An exposed strand edge poses a mixed chemical problem: a binder has to satisfy backbone hydrogen-bonding groups, cover nonpolar side chains and accommodate the charges around them. On the head-tail adaptor protein from Xanthobacter, such an edge lies between a methionine-bearing loop and an arginine-bearing one.

Target sequence: MRDVAVRAGALLEKLTIERGEAATGAYRNQVTVWTPRFDIRAELLEDVREEEPTEAGSRITIKASFLIRYVADLKMTDRLIWGGERFNIVGLKVLGRRQAIQIDAKRIGP

Starting minibinder, 67 residues: MRIFIRVEEPPEDMYRLRRFLERKGGRELADPYLFDMGDLDDYELGELLREILDRFDARIYVFPENQ

Folding the sequences together gives this model.
């Protein structure tokens, strides 16, 4: 039997889930419009700040992992807002029979 | 989007899960329990995950090729 313990008292973080849809921009280019879809409570499992090289020098990248209760409407292409910052989902760990999801996420640059 | 699935805690019925993933077009790679599912859109991925979670007591990690 596989149990994943999601404790309500540990769900201290709030994540806003945004979903992107393609649209045509002012120059007839494809752009993505991000719309908030729902909020979820999460336990912060990991928050790692790393320096990554760029063409212009370096930037701080933030990788965060969150534990949430299972939600059916979460998609790999959704985006998270956490603490006013935007994060892409880089992986989902699905735990138990619809009990929990671990979201691995990386901040979208500055 | 090319999707990979790793089965991190295989269920008791791992044989059925392996066959199910292969029937859905997945191919097990040299790494054990790592499957290349090919290109899936959001709808296809959502349906696949729902079926896995409904039918198997497994722990899986799902990630895109370019993460």
């Amino acid at each position: 039997m596989r149990d994943v313990a999601v404790r309500a008292g540990a769900l201290l973080e709030k994540l806003t889930i945004e979903r992107g849809e393609a649209a045509t921009g002012a120059y007839r280019n494809q752009v993505t419009v991000w719309t908030p879809r729902f909020d979820i409570r999460a336990e912060l499992l990991e928050d790692v700040r790393e320096e990554e090289p760029t063409e212009a020098g370096s930037r701080i990248t933030i990788k965060a992992s969150f534990l949430i209760r299972y939600v059916a409407d979460l998609k790999m292409t959704d985006r998270l807002i956490w603490g006013g910052e935007r994060f892409n989902i880089v992986g989902l760990k699905v735990l138990g029979r619809r009990q929990a999801i671990q979201i691995d996420a990386k901040r979208i640059g500055p | 989007m090319r999707i990979f699935i790793r089965v991190e805690e295989p269920p008791e019925d791992m044989y059925r899960l392996r066959r199910f993933l292969e029937r859905k077009g997945g191919r097990e790679l040299a790494d054990p329990y790592l499957f290349d599912m090919g290109d899936l859109d959001d709808y296809e991925l959502g349906e696949l995950l729902r079926e896995i979670l409904d039918r198997f007591d497994a722990r899986i990690y799902v990630f895109p090729e370019n993460q």

All structures and outcomes were computed, with a score of the predicted interface standing in for any assay.

In the starting model, the binder's third strand paired with the target edge, Ile60 and Val62 making backbone hydrogen bonds to target Val94 and Leu92. The binder's second helix ran alongside, with Leu45 against target Met76 and Leu53 against target Tyr70 and Val94. A script chose the changes, and each round was built on and compared with the baseline, the best design up to that point.

In round 1, M1Y was predicted to impair binding. Met1, at the start of the binder's first strand, had rested against target Met76 and Thr77, whereas the tyrosine variant could not be placed with confidence. A flexible methionine may fit this loop more easily than a rigid ring. The starting design remained the baseline.

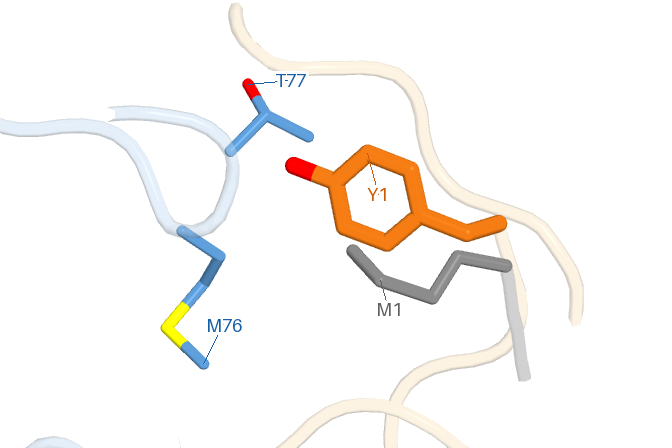
M1Y beside target Met76 and Thr77, with the old side chain in gray, the new one in orange and target residues in blue. In every panel, a dashed line is a polar contact in that particular model; a bond that most other predictions lack is treated as absent in the text.

Round 2 introduced E9R, and computed binding went up sharply. Glu9, on the binder's first strand, had made no lasting contact. Arginine formed a salt bridge with target Asp3, although it also lay near the like charge of target Arg98. Binder Arg59 now paired with the same aspartate, and binder Leu53 gained a backbone hydrogen bond to target Arg97. Replacing an acid with a base near the target's N-terminus plausibly outweighed the losses elsewhere: hydrogen bonds to target Thr77 and Asp104, and packing between binder Ile60 and target Val94. E9R was carried forward.

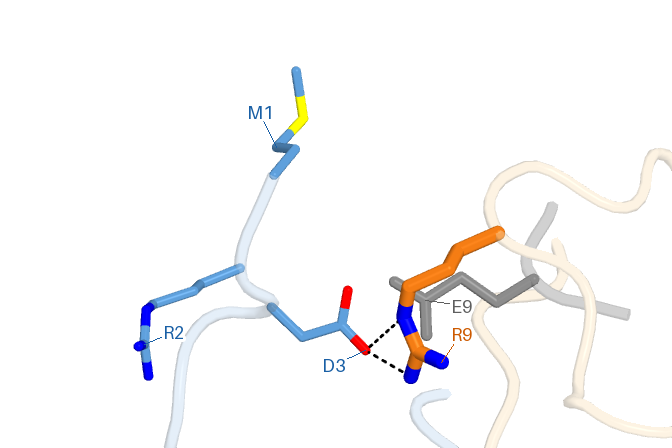
E9R with target Met1, Arg2 and Asp3.

With R50H/A58L/F63N in round 3, the modelled interaction became much weaker. Binder Arg50 had only grazed target Tyr70, and binder Phe63 had lightly touched target Met76, Val90 and Gly91. Ala58, in the loop before the binder's third strand, had shared a backbone hydrogen bond with target Gly96. Leucine might crowd that close approach, but the variant had no reliable pose and the three effects could not be separated.

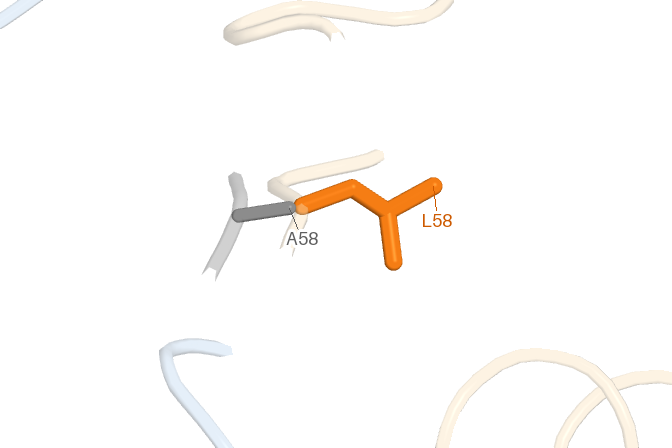
A58L on the binder, with no target residue near enough to be drawn.

E8H, in round 4, was far inferior by the score. Glu8 on the binder's first strand had lain against target Lys93 and formed a salt bridge with it. Histidine is mostly uncharged at neutral pH and would replace that pairing poorly, which may explain why no convincing complex emerged.

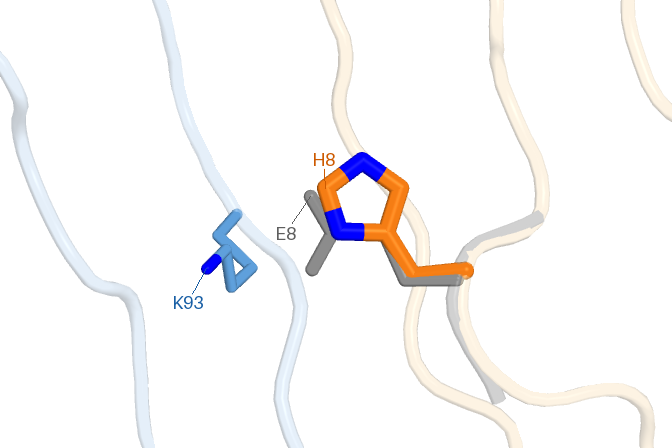
E8H next to target Lys93.

Round 5 tested D54L, which left computed binding about the same. Aspartate and leucine at this position in the binder's second helix both made only marginal contact with target Arg97, suggesting that the carboxylate contributed little in this baseline. Binder Tyr61 regained its hydrogen bond to target Asp104 without evident benefit, and the change was not kept.

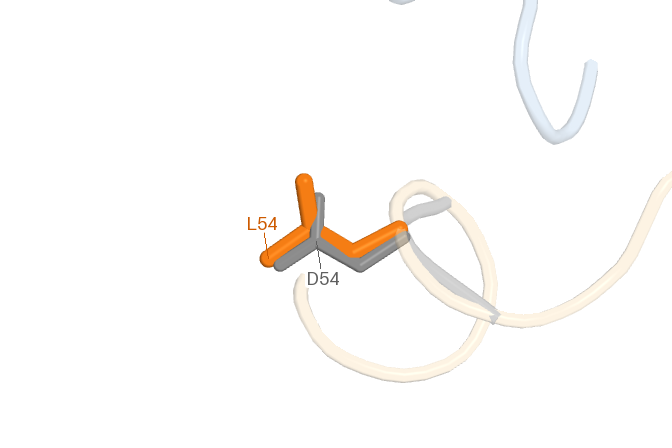
D54L on the binder, with no target residue within drawing distance.

In round 6, F56T was predicted to impair binding severely. Phe56, in the loop after the binder's second helix, had merely brushed target Gly96 and Arg97, yet the threonine variant lacked a dependable pose. Such slight contacts did not explain the loss; the ring may have supported the binder's own loop.

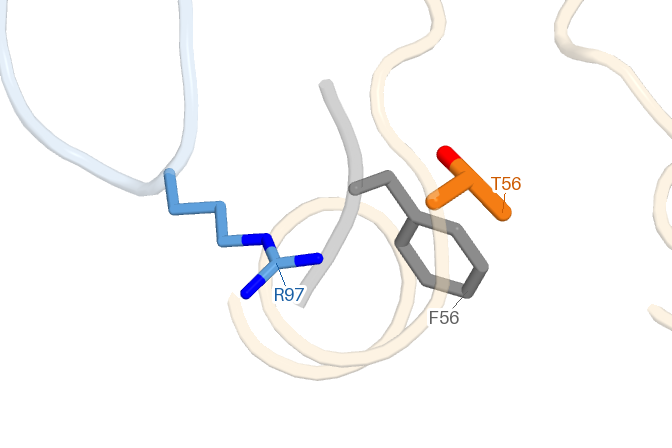
F56T near target Arg97.

F63I followed in round 7, and computed binding went down steeply. Phe63 on the binder's third strand had only skimmed target Met76, Val90 and Gly91, and the variant's placement was uncertain. Isoleucine is nonpolar and well suited to strands, so those properties alone seemed insufficient. The ring's shape may have mattered, although the contacts did not show how.

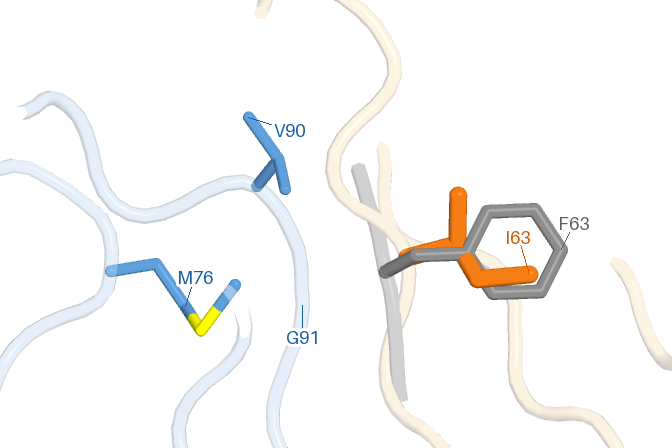
F63I with target Met76, Val90 and Gly91.

Round 8 combined F56W/I60V, and the modelled interaction got stronger. Binder Trp56 touched target Gly96 and Arg97 as lightly as phenylalanine had. Binder Val60 kept the backbone hydrogen bond to target Val94 and also packed against that residue, which isoleucine had not done in the baseline. Either a closer strand fit or a larger ring in the loop could have helped, and both changes joined E9R in the new baseline.

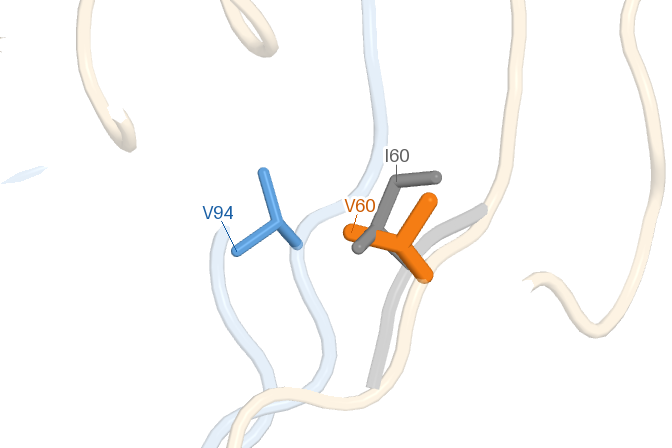
I60V opposite target Val94.

L53K/D54Q, in round 9, proved far inferior by the score. Binder Leu53 had nestled among target Tyr70, Val94, Gln99 and Ile101, with backbone hydrogen bonds to target Arg97 and Gln99, while binder Asp54 had hydrogen-bonded to the same glutamine. The variant gave no trustworthy arrangement. Burying a lysine charge in this largely nonpolar patch was a likely cost, though it was not tested separately.

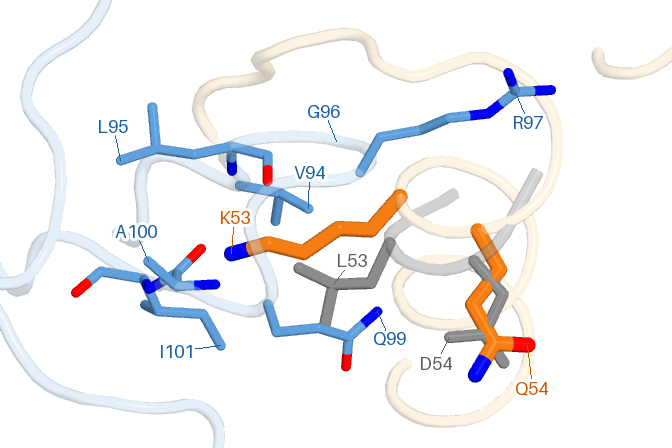
L53K/D54Q laid onto the earlier design's pose, with target Val94, Arg97, Gln99 and Ile101 among the residues drawn.

In round 10, D42E/L45P/D54N sent computed binding far down. All three positions lay in the binder's second helix, where Asp42 had formed a salt bridge with target Lys75, Leu45 had covered target Met76 and Asp54 had bonded to target Gln99. Proline lacks the amide hydrogen that a helix uses and may have distorted this one, but the complex was poorly defined and the other changes could also have contributed.

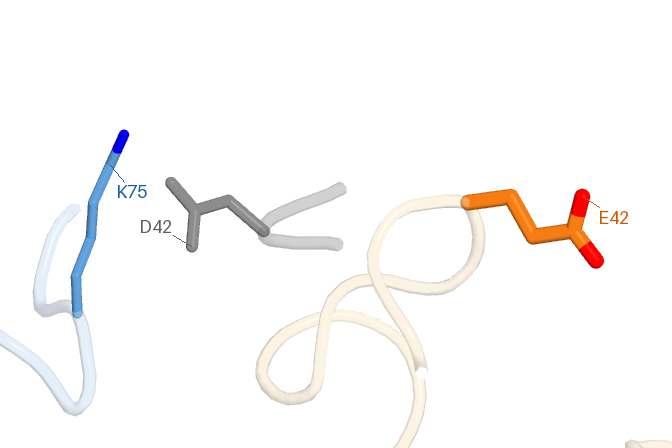
D42E beside target Lys75, with the variant laid onto the earlier design's pose.

Round 11 paired R55K/Y61S and was predicted to impair binding greatly. Binder Arg55 had made a backbone hydrogen bond with target Arg97, and binder Tyr61 had lain across target Gly91, Leu92 and Lys93. No secure pose remained. Lysine preserves the charge, whereas serine removes most of a broad packing surface, so the tyrosine's loss was the more plausible, though unproven, cause.

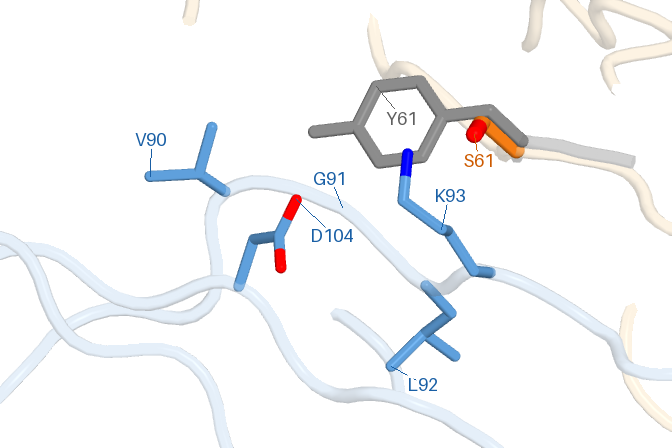
Y61S laid onto the earlier design's pose, with target Val90 through Lys93 and Asp104.

With W56F/A58V/Q67R in round 12, the modelled interaction weakened markedly. Binder Trp56 had been at the fringe of target Gly96 and Arg97, binder Ala58 had bonded to the backbone of that glycine, and the binder's terminal Gln67 had leaned on target Val90. The variant could not be positioned reliably. Because earlier baselines had tolerated Phe56, suspicion fell more on the branched valine or the added arginine.

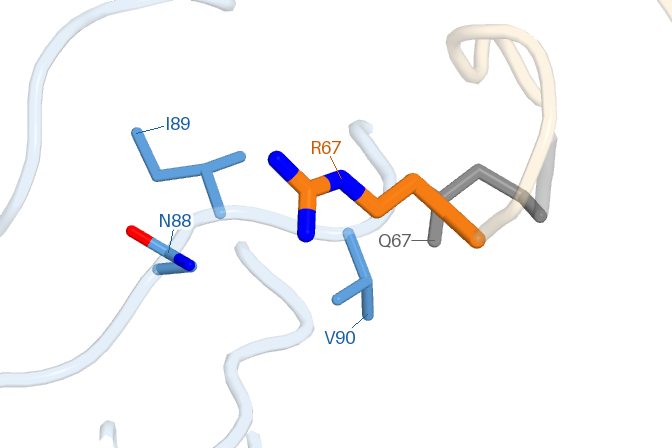
Q67R near target Asn88, Ile89 and Val90.

R9K/A58N, in round 13, was much inferior by the score. The baseline had a salt bridge from binder Arg9 to target Asp3 and a backbone hydrogen bond from binder Ala58 to target Gly96; neither could be assessed in the variant's uncertain model. Lysine has less reach and fewer hydrogen-bond donors than arginine, and asparagine is bulkier than alanine, so either change could have been responsible.

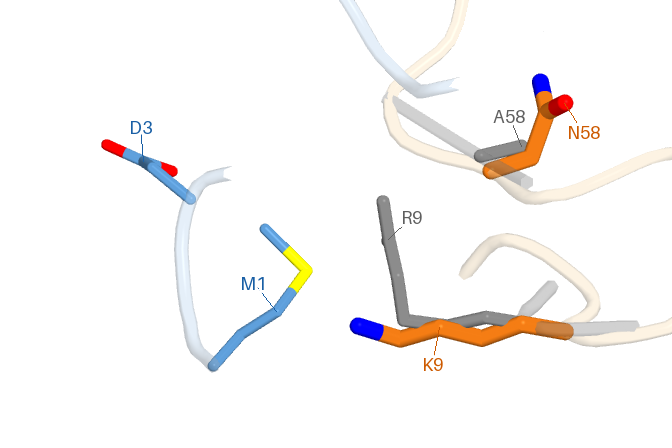
R9K/A58N with target Met1 and Asp3.

Round 14 brought R50E/R59D/V60I, which was predicted to improve binding. Where binder Arg50 had scarcely reached target Tyr70, Glu50 made a salt bridge and a backbone hydrogen bond with target Arg98. Binder Asp59 paired with target Arg2, replacing the arginine's bridge to target Asp3; it also stayed against target Leu95 and hydrogen-bonded to the backbone of target Gly96. Binder Ile60 retained valine's contacts with target Val94.

The surrounding charges rearranged as well. Binder Glu8 and Arg9 lost their salt bridges, the latter leaving the vicinity of target Arg98 to rest against the similarly charged target Arg2, and binder Asp42 regained its hydrogen bond to target Thr77. Acids facing the target's arginines offered a reasonable explanation for the net gain, although no change was isolated. All three entered the baseline.

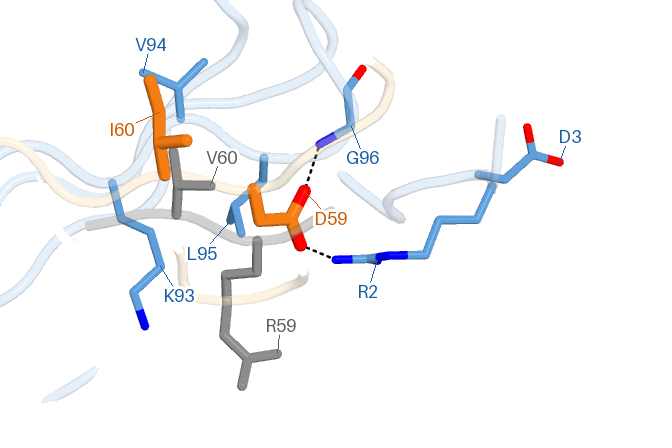
R59D/V60I with target Arg2, Asp3 and Lys93 through Gly96.

In round 15, W56D/P64Y made computed binding fall substantially. Binder Trp56 had by then acquired a backbone hydrogen bond with target Arg97, and Pro64 on the binder's third strand had packed against target Met76. The variant had no well-defined pose. An acid near that arginine might look attractive, but it removed the ring, as F56T had, and the bulky tyrosine may have added a separate penalty.

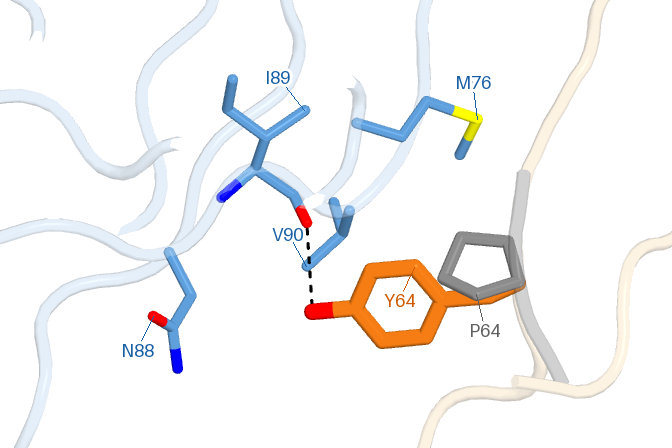
P64Y with target Met76, Asn88, Ile89 and Val90.

W56F alone, in round 16, was essentially equivalent by the score. Phenylalanine kept the backbone hydrogen bond with target Arg97, so either aromatic residue appeared to serve in this binder loop. That also argued against W56F as the cause of the loss in round 12, albeit in a different background. Trp56 was retained.

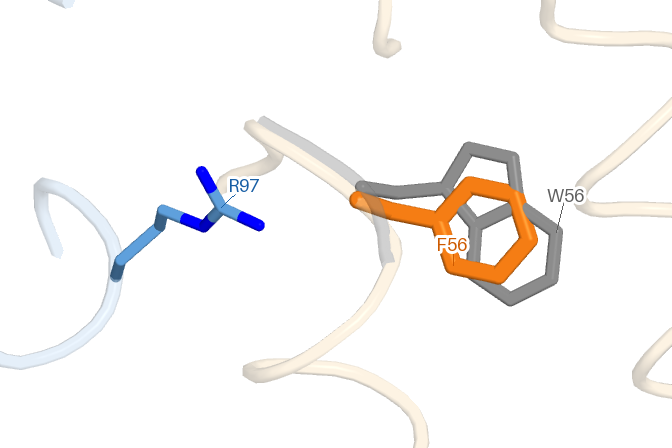
W56F beside target Arg97.

Round 17 tested E50Q/L53W, and the modelled interaction got far weaker. Binder Gln50 hydrogen-bonded to target Tyr70 but gave up the glutamate's interactions with target Arg98. Binder Trp53 packed against target Tyr70, Val94 and Ile101 while losing leucine's contacts with target Arg97 and Arg98, and binder Trp56 lost its bond to that loop too. Restored links from binder Glu8 to target Lys93 and from binder Ala58 to target Gly96 did not compensate. Together, the lost charge and added bulk appeared to loosen the hold on the arginine loop.

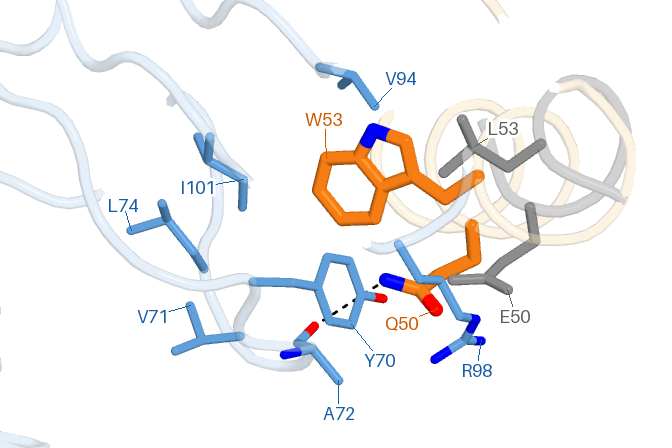
E50Q/L53W with target residues including Tyr70, Val94, Arg98 and Ile101.

E28Q, in round 18, left predicted binding practically unchanged. Neither residue at this binder loop position made a persistent target contact, consistent with a site outside the interface. Binder Glu50 picked up a hydrogen bond to target Tyr70, but the baseline stood.

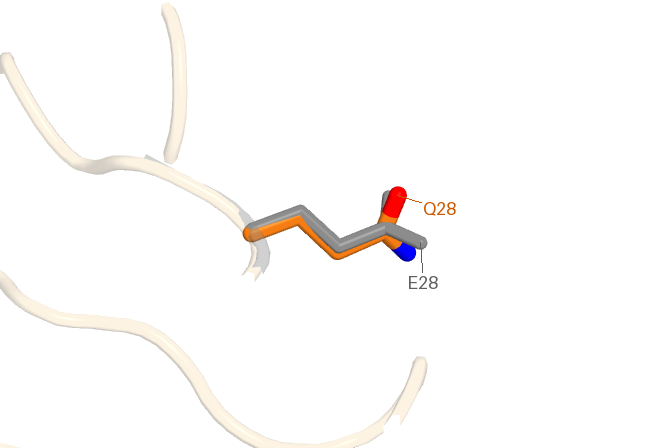
E28Q on the binder, with no target residue close enough to appear.

The best design of the series was the one from round 14, far superior to the start by the score and with a confidently predicted interface. Its net changes were E9R/R50E/F56W/R59D, position 60 having returned to isoleucine.

Final sequence: MRIFIRVERPPEDMYRLRRFLERKGGRELADPYLFDMGDLDDYELGELLEEILDRWDADIYVFPENQ

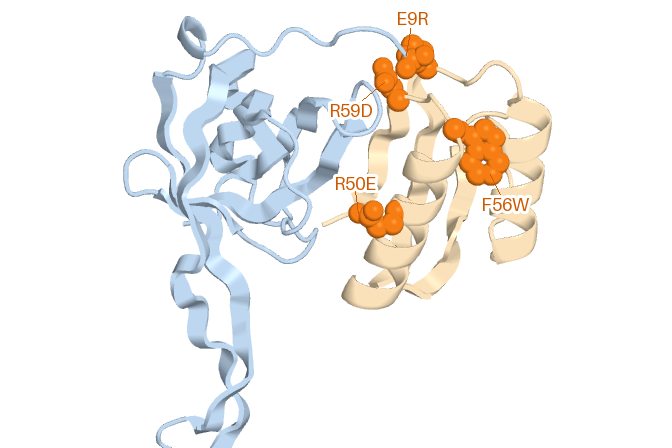
The whole final complex, with the target in pale blue, the binder in pale orange and side chains that differ from the start as orange spheres.

Overall, the predictions favored a binder that paired a strand with target Leu92 and Val94, using valine or isoleucine at binder position 60, valine at 62 and a broad tyrosine at 61 across target Gly91 through Lys93. Binder Met1, Leu45, Val62 and Pro64 surrounded target Met76 with nonpolar groups, while a medium-sized leucine at 53 covered target Tyr70 and Val94. Around this core, the favored design had acids at binder positions 50 and 54 facing target Arg98, although leucine had earlier been tolerated at 54, and an acid at 59 facing target Arg2. Single changes supported glutamate at binder position 8 and arginine at 9, though their salt bridges did not persist, along with aromatic rings at 56 and 63.

The predictions disfavored removing those rings, however slight their target contacts, or placing tyrosine at binder position 1 or histidine at 8. On the less certain evidence of combined changes, they also argued against enlarging binder Ala58, shrinking Tyr61, putting lysine or tryptophan at 53, or introducing proline into the second helix.